# Nanobody variants against a Devosia RelE/ParE family toxin

Target, a type II toxin-antitoxin system RelE/ParE family toxin from Devosia sp.: MRLKLSPAAKEDIYKTHEFGALAFGTRQADLYVDHLMDTLARVEQFPEAARERDEVAPPIRLWPYASHSICYRIEGDIVWVVRILHHSMDWRTEV

Starting nanobody, numbered sequentially along the chain: DVQLVESGGGLVQPGGSLRLSCAASESIADILSLAWYRQGPGEQRELVAVIYVFYPPKYADSVKGRFTISRDNAKNMVYLLMSNLRPEDTAVYYCNRPRGGPWGQGTQVTVSS

All structures and outcomes here come from computational prediction, not from experiment.

## I to T at position 31, Y to N at position 55

This variant is predicted to bind far worse than the starting design and has no reliable pose. Binder I31 originally rests against target R2, and binder Y55 covers target I13, Y14, V33 and M37. Smaller polar side chains probably cannot replace that nonpolar surface.

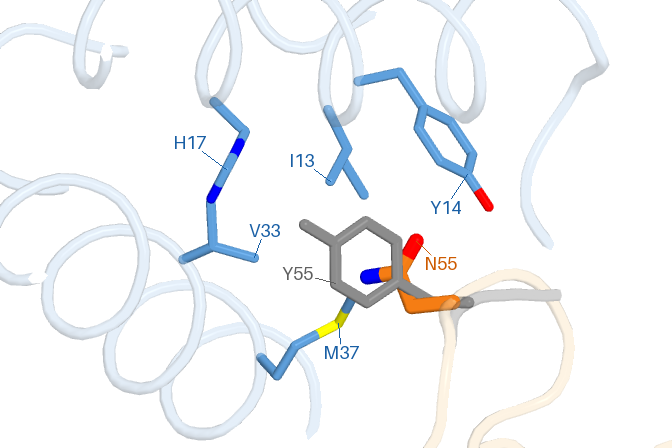
Y to N at position 55, overlaid on the earlier pose near target I13, Y14, V33 and M37, with the old side chain gray, the new orange and target residues blue. These views use one predicted model apiece and draw its polar contacts as dashes; the text follows the consensus of the predictions, so the two can differ.

## S to R at position 27, L to N at position 32

Predicted affinity decreases sharply, and the model cannot place the binder with confidence. The first swap puts a positive charge near target R2, while the second removes a leucine that meets target L40. Either could be responsible.

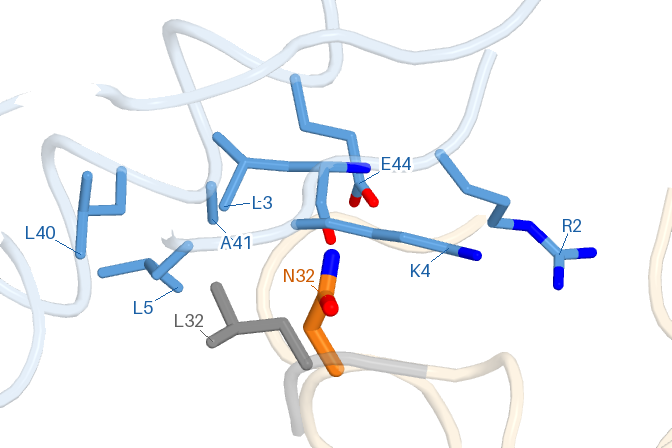
L to N at position 32, overlaid on the earlier pose near target L3, L40 and A41.

## D to I at position 30, R to H at position 97

The pair is predicted to be strongly deleterious, leaving the pose uncertain. In the starting design, binder D30 forms a salt bridge with target K4, and binder R97 with target E44. Isoleucine is uncharged and histidine mostly so, which likely removes these attractions.

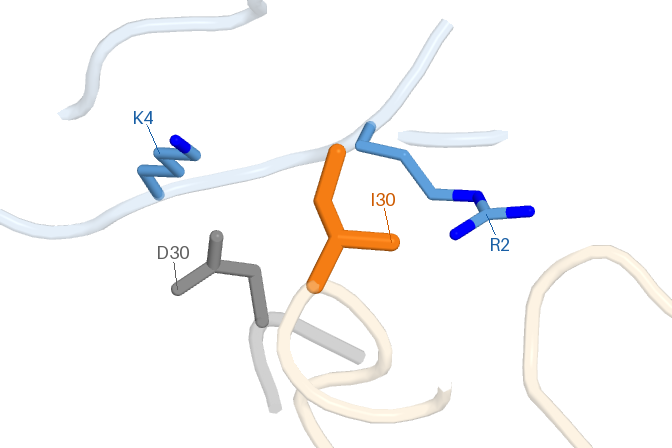
D to I at position 30, overlaid on the earlier pose near target R2 and K4.

## S to N at position 27, I to L at position 31

These swaps are predicted to strengthen binding, and the variant becomes the working design. Binder L31 keeps the contact with target R2, while N27 has no consistent partner. Elsewhere, binder R99 gains a backbone hydrogen bond with target Q45, and D30 loses its packing against target K4. These small shifts do not clearly explain the gain.

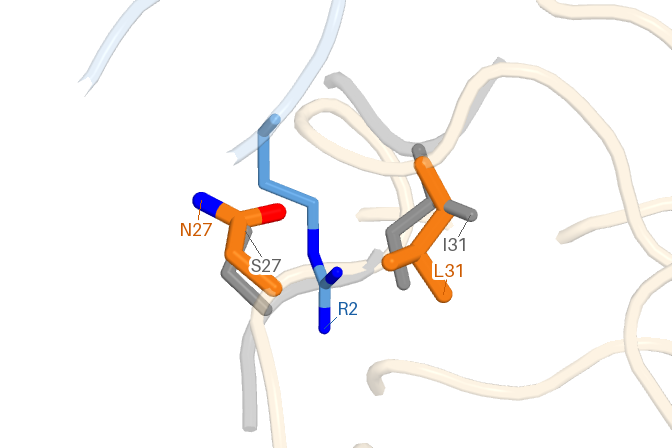
S to N at position 27 and I to L at position 31, beside target R2.

## K to R at position 58, R to F at position 99

Predicted affinity increases, so both swaps join the working design. Binder K58 pairs with target D34; the longer R58 also reaches D38 and hydrogen-bonds to the D34 backbone. Binder F99 lies against target D38, A41 and R42, giving up arginine's salt bridge to D38 and backbone bond to Q45 but ending its repulsion with R42. Together they may distribute charge better along this helix.

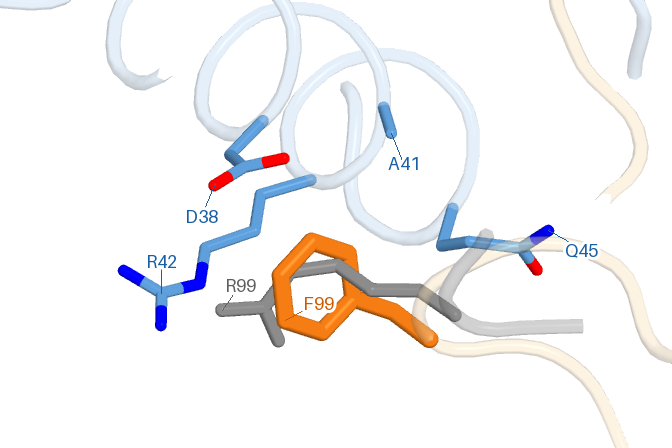
R to F at position 99, beside target D38, A41, R42 and Q45.

## Y to N at position 55, R to H at position 58

The variant is predicted to bind much worse, with no dependable pose. It removes the binder's ring from target I13, Y14 and V33, along with the arginine that bridges target D34 and D38. This second setback involving N55 suggests that the ring matters.

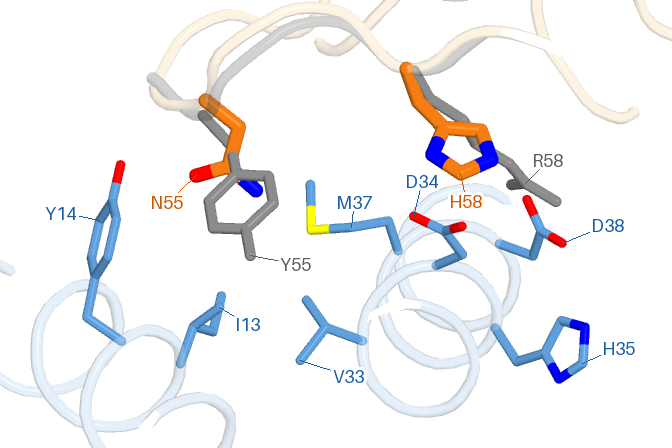
Y to N at position 55 and R to H at position 58, overlaid on the earlier pose near target Y14, V33, D34 and D38.

## Y to E at position 55, R to Q at position 97

Together these are predicted to weaken binding greatly, and the placement becomes unreliable. Glutamate would bring a charge to the largely nonpolar patch that binder Y55 covers. Glutamine cannot reproduce the salt bridge from binder R97 to target E44.

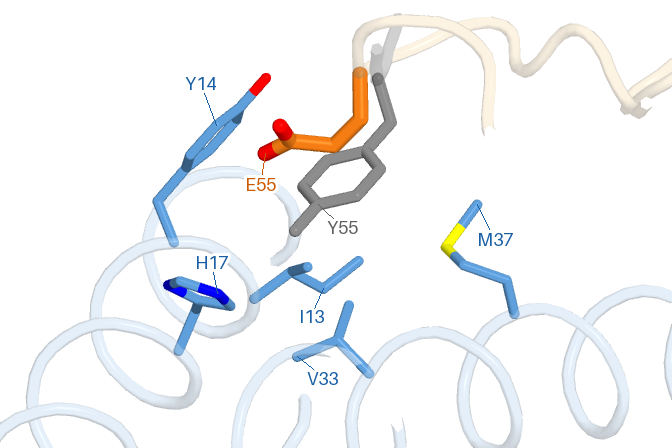
Y to E at position 55, overlaid on the earlier pose near target I13, Y14 and V33.

## Y to F at position 52, R to M at position 97

Predicted affinity falls steeply, and no trustworthy complex emerges. Binder position 52 loses only a hydroxyl from the ring that meets target M37. The lost charge opposite target E44 seems the likelier cause, though the swaps are not separated.

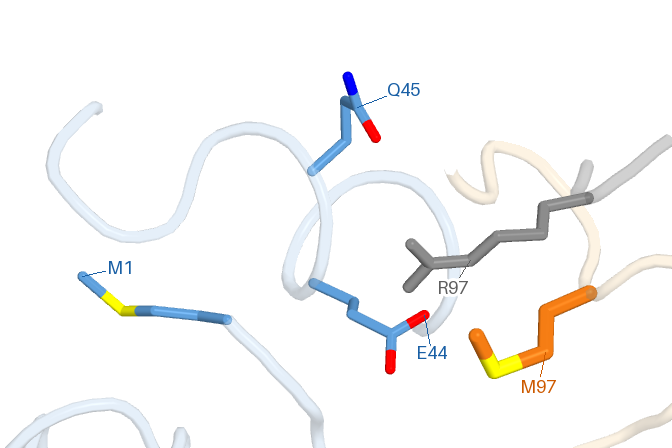
R to M at position 97, beside target M1, E44 and Q45.

## I to E at position 28, L to E at position 31, R to N at position 97, F to R at position 99

This set is predicted to be highly deleterious and yields no settled pose. New acids near target R2 evidently do not make up for the combined losses: binder L31's packing on R2, R97's pairing with target E44, and F99's ring, replaced by a positive charge beside target R42.

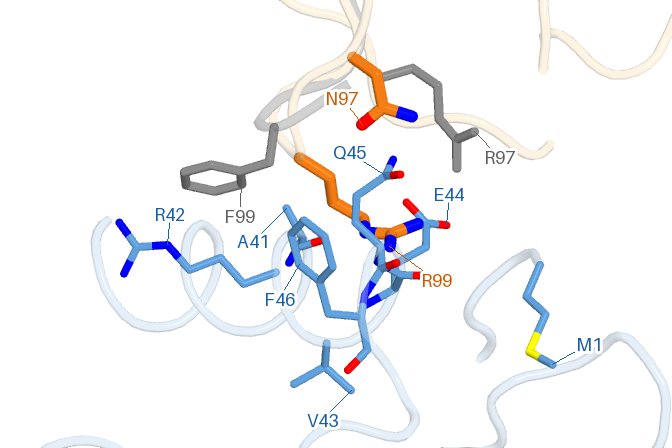
R to N at position 97 and F to R at position 99, overlaid on the earlier pose near target A41, R42 and E44.

## P to G at position 56, F to Y at position 99

The variant is predicted to bind far worse, although it still docks. Binder Y99 adds a hydrogen bond to target D38 and touches Q45, while G56 loses proline's faint contact with target Y14. Elsewhere, binder N27 and D30 let go of target R2, and Y55 trades target I13 for M37. Glycine may loosen the loop, but the contacts do not clearly account for so large a drop.

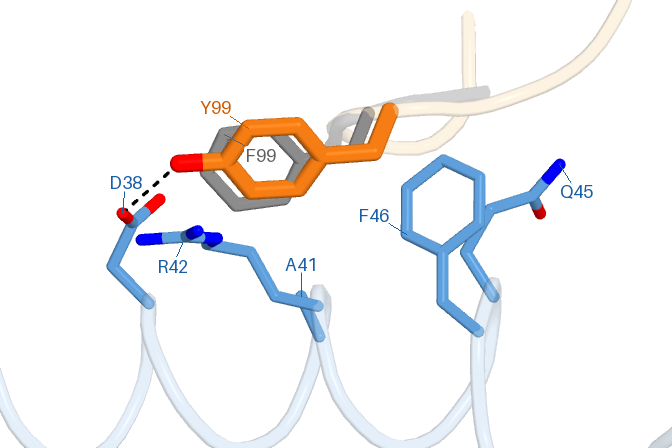
F to Y at position 99, beside target D38, A41, R42 and Q45.

## D to E at position 30, P to I at position 56

These swaps are predicted to weaken binding severely, leaving the pose unresolved. Glutamate keeps the charge that binder D30 offers target R2 and K4, but its extra length may fit poorly. Alternatively, losing proline may again disturb the loop carrying binder F54 and Y55.

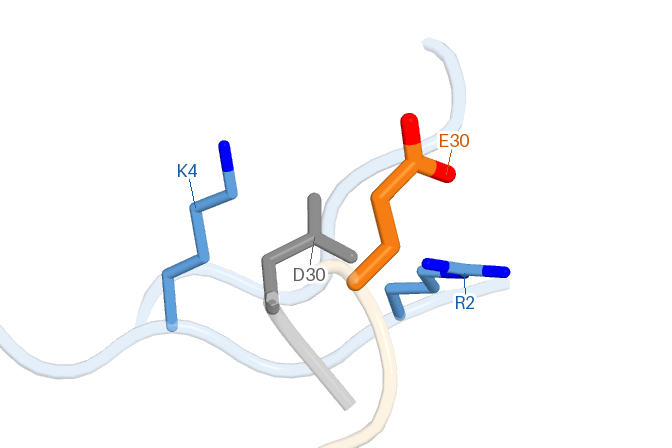
D to E at position 30, overlaid on the earlier pose near target R2 and K4.

## N to Y at position 27, Y to I at position 55, R to M at position 97, F to I at position 99

Predicted affinity decreases greatly, with no credible docking. Binder N27, whose contact with target R2 is a backbone hydrogen bond, becomes bulkier. The rings at 55 and 99 disappear, as does the charge facing target E44. Nonpolar character alone may be insufficient at those three positions.

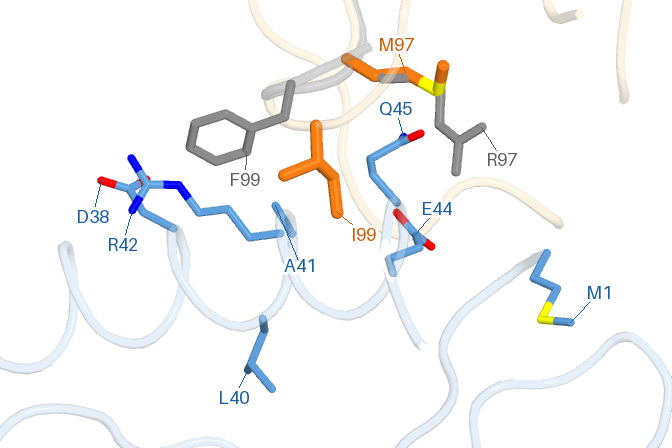
R to M at position 97 and F to I at position 99, overlaid on the earlier pose near target D38, A41, R42 and E44.

## N to L at position 27, D to S at position 30, Y to L at position 52, G to F at position 100

The combination is predicted to be very deleterious, and its pose is uncertain. Besides altering binder N27, it removes the acid paired with target R2 and K4, takes the ring off target M37, and adds bulk near target Q45. No single swap can be blamed.

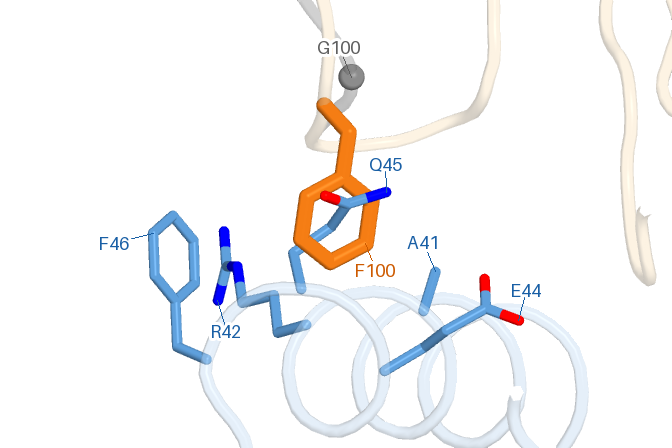
G to F at position 100, overlaid on the earlier pose near target E44, Q45 and F46.

## L to F at position 32, R to K at position 58

This variant keeps a pose but is predicted to bind much worse. Binder F32 adds target L5 and M37 to leucine's partners, L3, L40 and A41. However, binder K58 loses the salt bridge and backbone bond to target D34, and binder F54 loses its backbone bond to target Y14. Broader packing may not offset these polar losses.

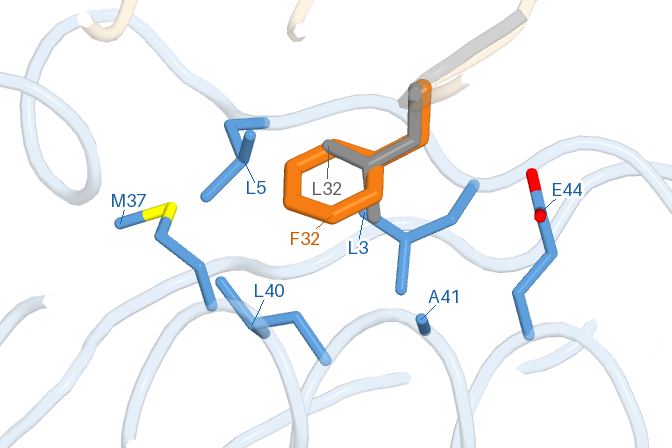
L to F at position 32, beside target L3, L5, M37, L40 and A41.

## Y to W at position 52, V to S at position 53, P to R at position 98, G to A at position 100

The set is predicted to be beneficial, and all four swaps enter the working design. Binder W52 extends its reach from target M37 to A41. Binder R98 forms a salt bridge with target D38 and leans on A41, which proline only grazes. S53 and A100 make little or no contact. The larger ring and new charge plausibly drive the gain, even as binder R58 loses its salt bridge to target D34.

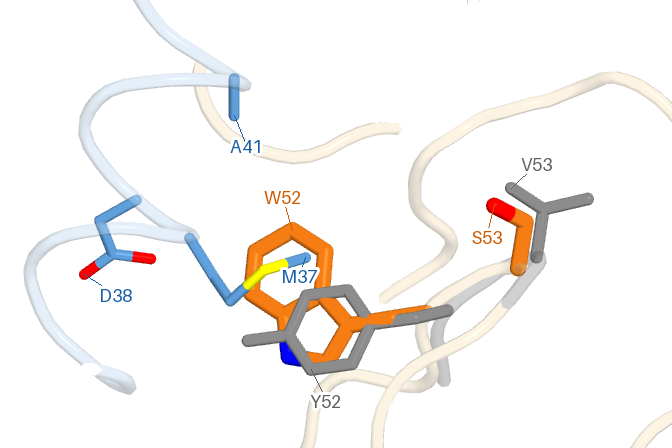
Y to W at position 52 and V to S at position 53, with target M37, D38 and A41.

## F to A at position 54, R to K at position 58, R to N at position 98, A to L at position 100

Predicted affinity drops sharply, and the binder has no reliable placement. Binder F54 sits among target L5, K10, I13 and M37, a space that alanine probably leaves empty. The other swaps alter both arginines facing target D38 and add bulk near Q45, so they may contribute.

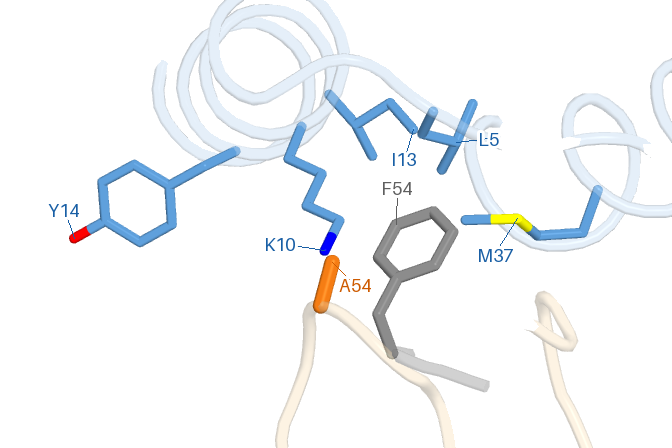
F to A at position 54, overlaid on the earlier pose near target L5, K10, I13 and M37.

## L to Y at position 32, R to H at position 58

The pair is predicted to be neutral and is not carried forward. Binder Y32 adds contacts with target L5 and M37, including a hydrogen bond to the M37 backbone. Binder H58 hydrogen-bonds to target D34 but loses the salt bridge to D38. Gains and losses may cancel, and a ring at position 32 can evidently fit.

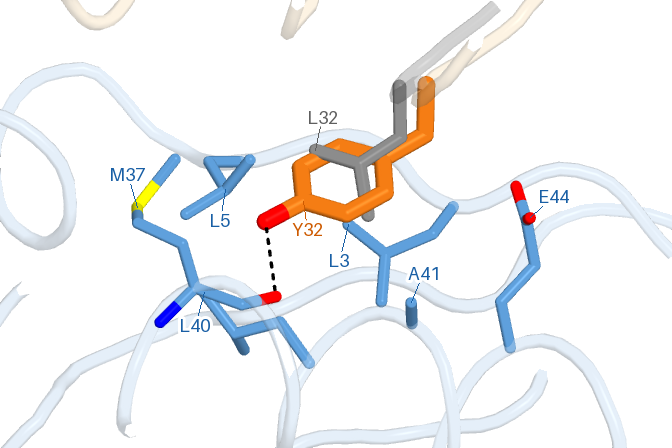
L to Y at position 32, beside target L3, L5, M37, L40 and A41.

## The final design and what the target favors

The best design combines binder N27, L31, W52, S53, R58, R98, F99 and A100. It has a confidently modelled interface and is predicted to bind far better than the start.

Final sequence: DVQLVESGGGLVQPGGSLRLSCAASENIADLLSLAWYRQGPGEQRELVAVIWSFYPPRYADSVKGRFTISRDNAKNMVYLLMSNLRPEDTAVYYCNRRFAGPWGQGTQVTVSS

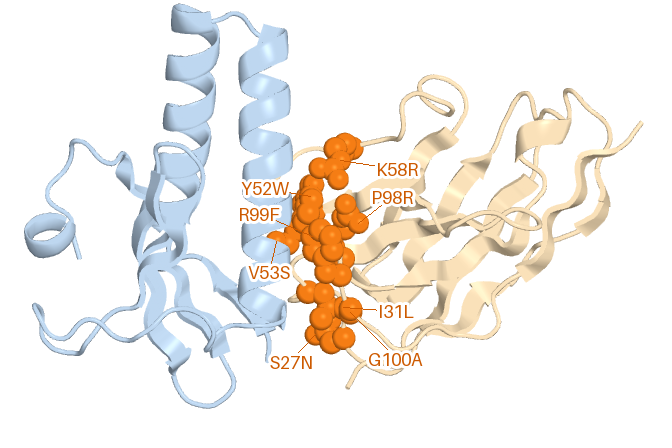
The final complex, with the target pale blue, the binder pale orange and side chains that differ from the start as orange spheres.

The predictions favor aromatic binder residues at 52, 54 and 55 over the target surface around I13, Y14, M37 and A41, and leucine at 32 against L3 and L40. Phenylalanine at 99 suits the spot beside target R42, where arginine meets a like charge.

Around this core, they favor complementary charges: binder E26 and D30 facing target R2 and K4, R58 and R98 near target D34 and D38, and R97 opposite target E44.

Since swaps always come in groups, these preferences are inferences. The clearest things to avoid are replacing binder Y55 or R97, which accompanies a large predicted loss every time, and changing D30 or P56. Extra contacts alone do not ensure better predicted binding.